Tuning an antibody against a DUF2190 domain-containing protein

The target is a DUF2190 domain-containing protein from Pseudomonadota: MANPGFIKTYDAGAAITPYTIVKFTGTDFQVIPAAAVGDSLAGVTTEIASNSGERVDVVHSGCAYVQAGGTIAAGDPITTNASGQAVKAAPASGANNNCIGRARQSAVSGDVFEVLLDFFTLQG

The starting binder is an antibody Fv: VH: QVQLQQSGAELARPGASVKLSCKASGYSFTLSSISWVKQRTGQGLEWIGENDLLSGNLYHNEKFRGKATLTADKSSSTAYVQLSSLTSEDSAVYFCARRELLTHDVYWGQGTLVTVSA VL: DVLMTQTPLSLPVSLGDQASISCRSSQSWGESRAKAGLEWYLQKPGQSPKLLIYKLSNRASGVPDRFSGSGSGTDFTLKISRVEAEDLGVYYCFQRIEEPQTFGGGTKLEIK

The site combines target strands, bearing Tyr65, Gln67 and Gly110 to Val112, with loops bearing Pro18, Tyr19, Thr71 and Ser106 to Val108. Binder residues are marked HC (heavy chain) or LC (light chain); unmarked residues belong to the target. Numbering is sequential along each chain. Every structure and outcome here is computed, not measured. Each variant is compared with the baseline, the best design so far.

1. HC Arg99 in CDR-H3 grazes Asp111, and LC Lys55 in CDR-L2 hydrogen-bonds to the Ser106 backbone. Is binding impaired by HC R99F with LC K55E? Yes, severely, according to the prediction, and no reliable pose emerges. Glutamate cannot donate lysine's hydrogen bond, and two positive charges disappear, but either replacement could be responsible.

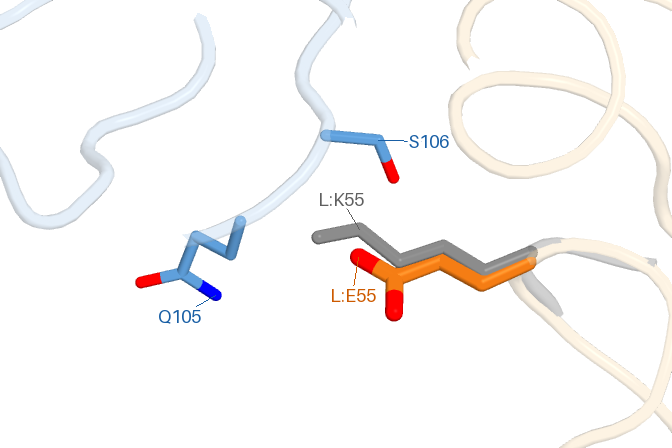
LC K55E near Gln105 and Ser106, with the variant overlaid on the earlier pose; the old side chain is gray, the new orange and target residues blue. Throughout, dashed lines are the polar contacts of just the one model drawn; the discussion ignores those that don't recur across predictions.

2. HC Leu54 in CDR-H2 rests against Pro18 and Gln67, while HC Leu101 in CDR-H3 lies against Val112 and shares a backbone hydrogen bond with it. True or false: HC L54F with HC L101Y changes binding very little? False; predicted binding deteriorates sharply. The variant cannot be placed with confidence. Aromatic rings may be too bulky at one or both positions.

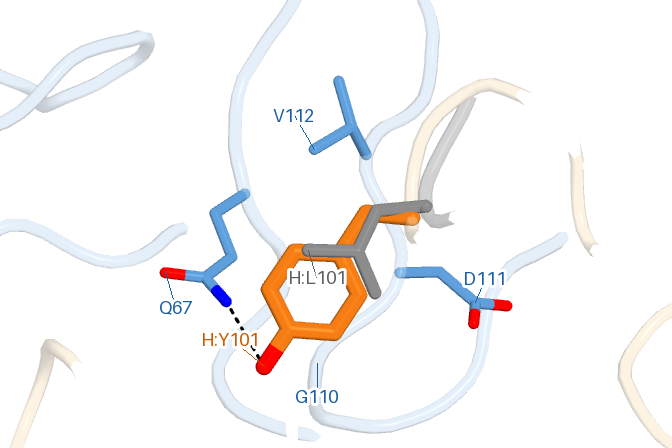
HC L101Y beside Gln67, Gly110, Asp111 and Val112.

3. LC Arg96 in CDR-L3 leans on Val108 and forms a salt bridge with Asp111. Does LC R96F push affinity up or down? Far down, in the prediction, with no dependable pose. Phenylalanine might cover a valine but cannot pair with a carboxylate, so the missing salt bridge is the likely cause.

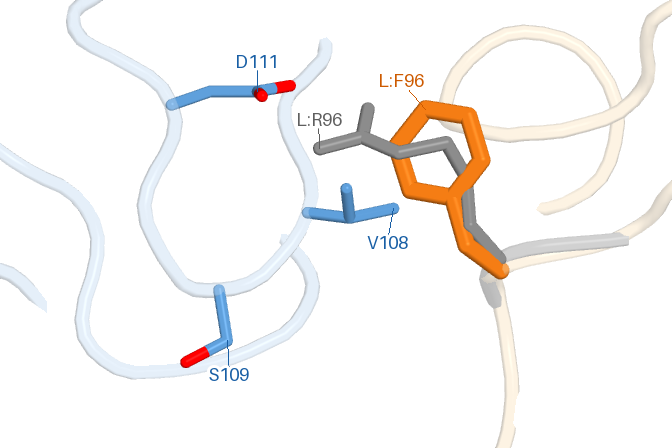
LC R96F near Val108, Ser109 and Asp111, with the variant overlaid on the earlier pose.

4. HC Leu102 in CDR-H3 packs against Tyr65 and Val112. How does HC L102R alter the interaction? The predicted interaction is enhanced, and this variant becomes the baseline. Arginine keeps both contacts, and HC Leu31 now meets Pro18. Its long carbon stem probably does leucine's job while adding a polar tip, though these contacts do not fully explain the gain.

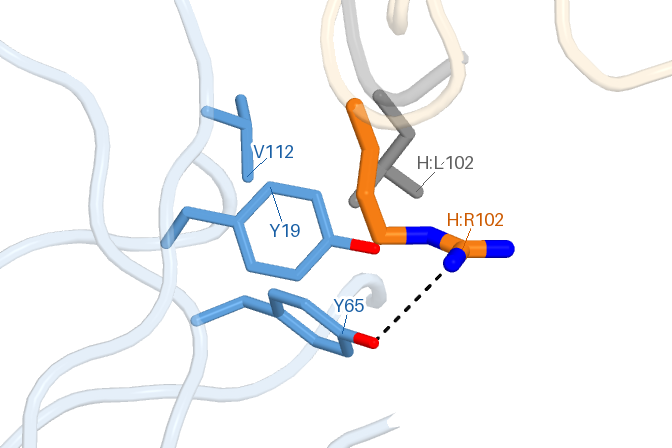
HC L102R among Tyr19, Tyr65 and Val112.

5. HC Tyr59 in CDR-H2 only brushes Ser109 in this baseline. Would you agree that HC Y59L makes a better binder? The prediction disagrees: it is about equal, so the baseline stays. Leucine makes no lasting target contact, suggesting that the tyrosine contributes little.

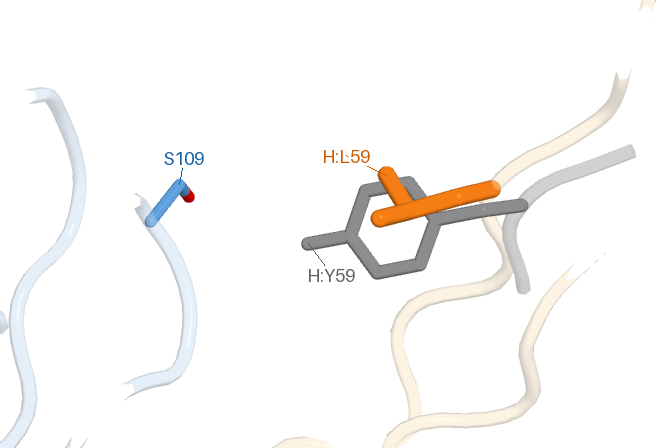
HC Y59L near Ser109.

6. HC Arg102 covers Tyr65 and Val112, and LC Ala36 in CDR-L1 sits against Ala107. Is binding impaired by HC R102G with LC A36S? Yes, predicted binding falls steeply, leaving no trustworthy pose. Glycine removes the packing side chain and can loosen a loop, while serine adds polarity at a nonpolar contact. Either could do the damage.

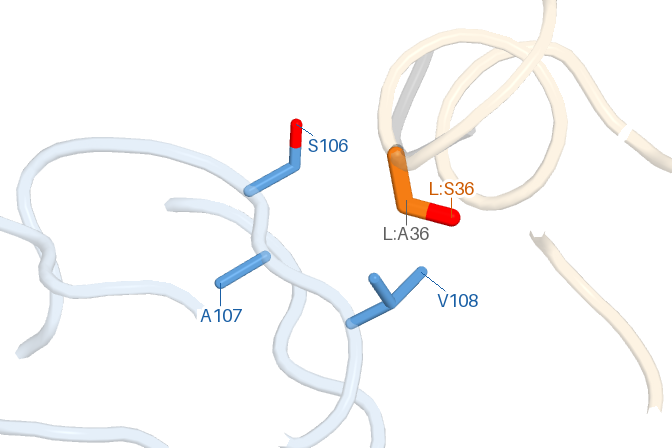
LC A36S near Ser106, Ala107 and Val108, with the variant overlaid on the earlier pose.

7. HC Leu31 in CDR-H1 contacts Pro18, and HC Asp52 in CDR-H2 hydrogen-bonds to Gln67. True or false: HC L31N with HC D52F leaves binding much the same? False; computed binding is far weaker. HC Asn31 merely skims Pro18 and Tyr19, HC Phe52 presses on Gly110, and HC Tyr59 gains a hydrogen bond to Ser109. These apparently cannot offset the lost proline packing, the lost Gln67 bond, or both.

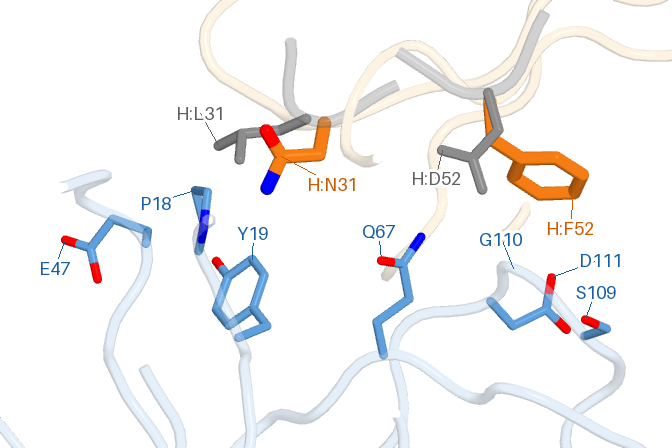
HC D52F and HC L31N, with Pro18, Tyr19, Gln67, Ser109 and Gly110.

8. HC Tyr59 lightly touches Ser109, and LC Trp29 in CDR-L1 has no consistent target contact. Which way does HC Y59L with LC W29F move affinity? Up, by prediction, and both replacements enter the baseline. Neither new residue holds a target contact, so the interface offers no explanation. Since HC Y59L alone is neutral, LC W29F or the combination seems responsible, perhaps through loop shape.

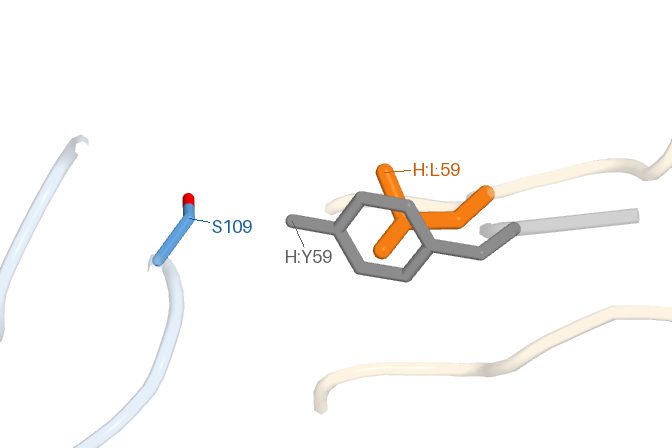
HC Y59L and the target's Ser109.

9. LC Lys55 donates a hydrogen bond to the Ser106 backbone. What does LC K55M do to the interaction? The modelled interaction is diminished. Methionine packs against Ser106 without that bond, and the backbone bond from LC Lys35 to Ser106 also disappears. Similar length is apparently insufficient where a backbone carbonyl offers a partner for a donor.

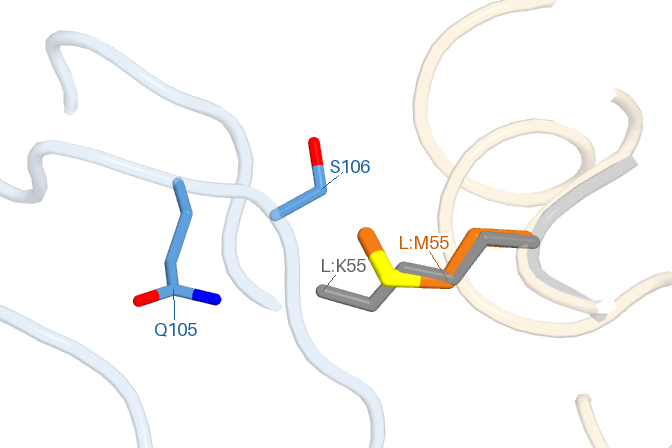
LC K55M beside Gln105 and Ser106.

10. LC Ala36 nestles against Ala107. The claim is that LC A36V makes a better binder: agree or disagree? Disagree; it is predicted to bind worse. Valine touches Ser106, Ala107 and Val108, but the LC Lys35 backbone bond to Ser106 is lost. The branched side chain may crowd the loop, so broader contact need not mean a better fit.

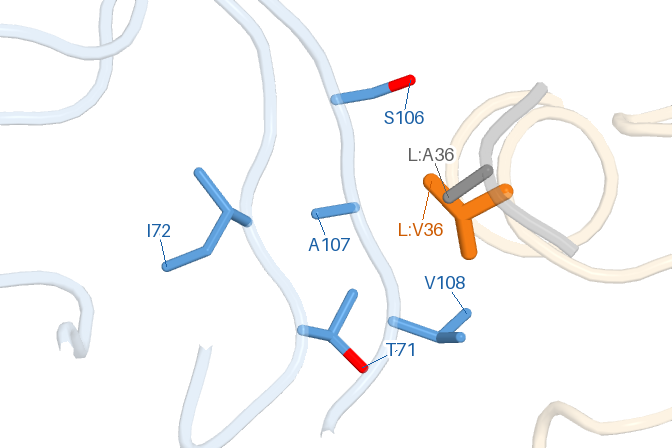
LC A36V with Thr71, Ser106, Ala107 and Val108.

11. HC Asp52 hydrogen-bonds to Gln67, while LC Ile97 in CDR-L3 now only grazes Thr71 and Val108. Is binding impaired by HC D52N with LC I97Q? Not at all; predicted binding is enhanced, and both are carried forward. HC Asn52 hydrogen-bonds to the Gly110 backbone, and LC Gln97 to Thr71. Amides can both donate and accept, which plausibly suits these polar partners, though the credit cannot be divided. HC Leu54 loses a contact with Tyr19, and the LC Lys35 bond to Ser106 goes too, so that bond seems dispensable.

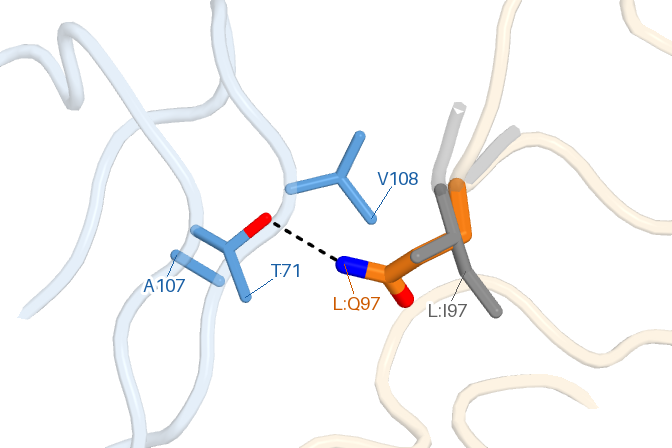
LC I97Q beside Thr71, Ala107 and Val108.

12. HC Leu31 rests on Pro18, and HC Leu101 lies against Asp111 while bonding backbone to backbone with Val112. True or false: HC L31Y with HC L101K makes little difference? False; predicted binding deteriorates. HC Tyr31 contacts Pro18, Tyr19 and Glu47, hydrogen-bonding to the Glu47 backbone. HC Lys101 keeps the Val112 bond, reaches Gly110 and forms a salt bridge with Asp111. HC Arg102 loses a hydrogen bond that it makes to Tyr65 in this baseline. The added contacts may cost more in crowding or burial of charge than they return, but the cause is unclear.

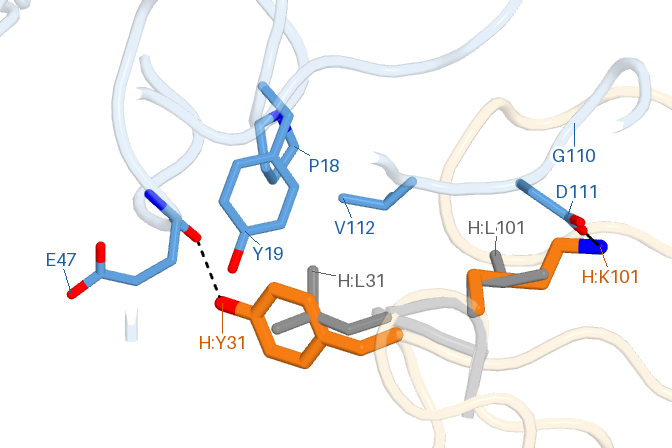
HC L101K and HC L31Y, with Pro18, Tyr19, Glu47, Asp111 and Val112.

13. Consider HC Leu101 by itself, with its Asp111 contact and backbone bond to Val112. Does HC L101W raise or lower affinity? It lowers the computed affinity. Tryptophan spreads over Tyr19, Tyr65 and Val112, and LC Gln97 gains packing with Thr71, but the backbone bond vanishes and HC Arg102 loses its hold on Tyr65 and Val112. The large ring seems to displace its neighbor.

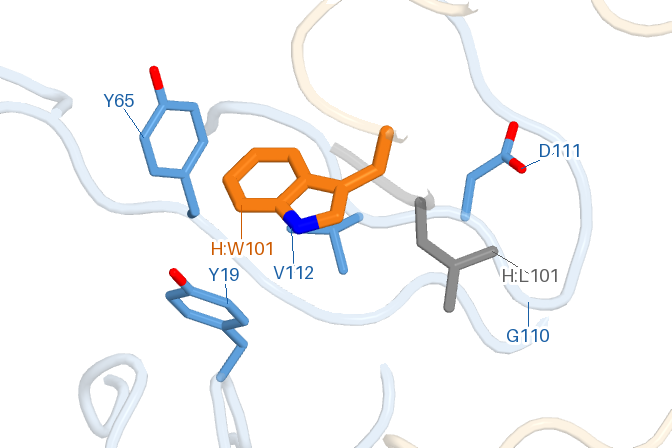
HC L101W among Tyr19, Tyr65, Asp111 and Val112.

14. HC Arg102 packs against Tyr65 and Val112 and hydrogen-bonds to Tyr65. How does the reversion HC R102L affect the interaction? It is predicted to weaken. Leucine retains the packing but cannot form the bond, and LC Gln97 trades its hydrogen bond to Thr71 for simple packing. Arginine's polar tip probably helps, although its earlier advantage appears without the Tyr65 bond.

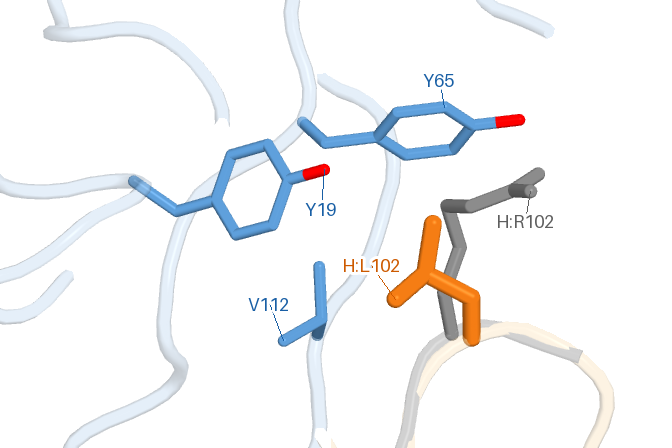
HC R102L with Tyr19, Tyr65 and Val112.

15. LC Arg33 in CDR-L1 hydrogen-bonds to the Ala74 backbone and lies near the like-charged Lys88. Would you agree that LC R33K improves the binder? The prediction says no; it is about equal, and the baseline stays. Lysine settles against Thr71 instead, and HC Arg102 loses its bond to Tyr65. Relief of charge repulsion may balance the lost bonds, or those bonds may matter little.

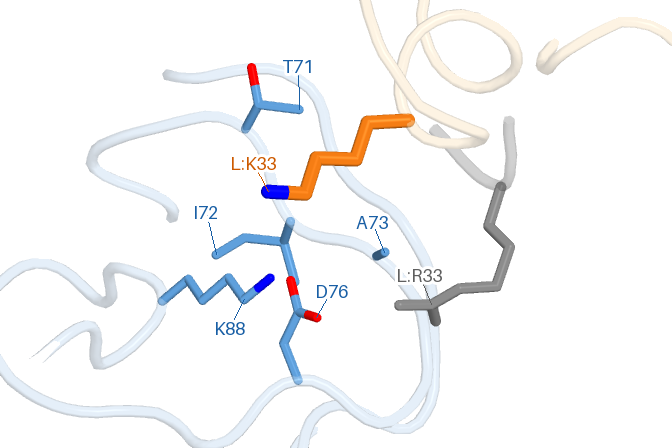
LC R33K near Thr71, Ala73, Asp76 and Lys88, with the old binder overlaid on the new pose.

The best design is variant 11, carrying HC D52N, Y59L and L102R with LC W29F and I97Q. It has a confidently modelled interface and is predicted to bind far better than the start: VH: QVQLQQSGAELARPGASVKLSCKASGYSFTLSSISWVKQRTGQGLEWIGENNLLSGNLLHNEKFRGKATLTADKSSSTAYVQLSSLTSEDSAVYFCARRELRTHDVYWGQGTLVTVSA VL: DVLMTQTPLSLPVSLGDQASISCRSSQSFGESRAKAGLEWYLQKPGQSPKLLIYKLSNRASGVPDRFSGSGSGTDFTLKISRVEAEDLGVYYCFQRQEEPQTFGGGTKLEIK

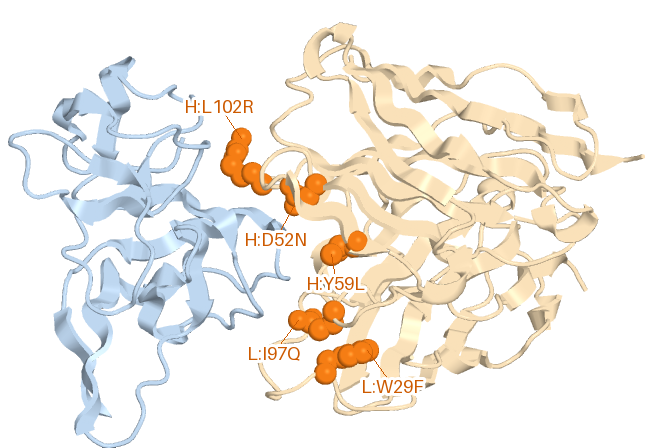
The final complex, with the target pale blue, the binder pale orange and side chains that differ from the start as orange spheres.

For this target, the predictions favor arginine at LC 96 to pair with Asp111, a donor such as lysine at LC 55 for the Ser106 backbone, and a small alanine at LC 36 against Ala107. In CDR-H3, they favor leucine at HC 101, with its backbone bonded to Val112, and arginine at HC 102 over Tyr65 and Val112. Amides at HC 52 and LC 97, facing Gly110 and Thr71, are supported as a pair. The leucines at HC 31 and HC 54 that cover Pro18 seem worth keeping, though neither is tested alone. HC 59 and LC 33 tolerate the replacements tried. The predictions discourage removing the Asp111 salt bridge or the LC 55 donor, and enlarging LC 36 or HC 101 merely to touch more of the target.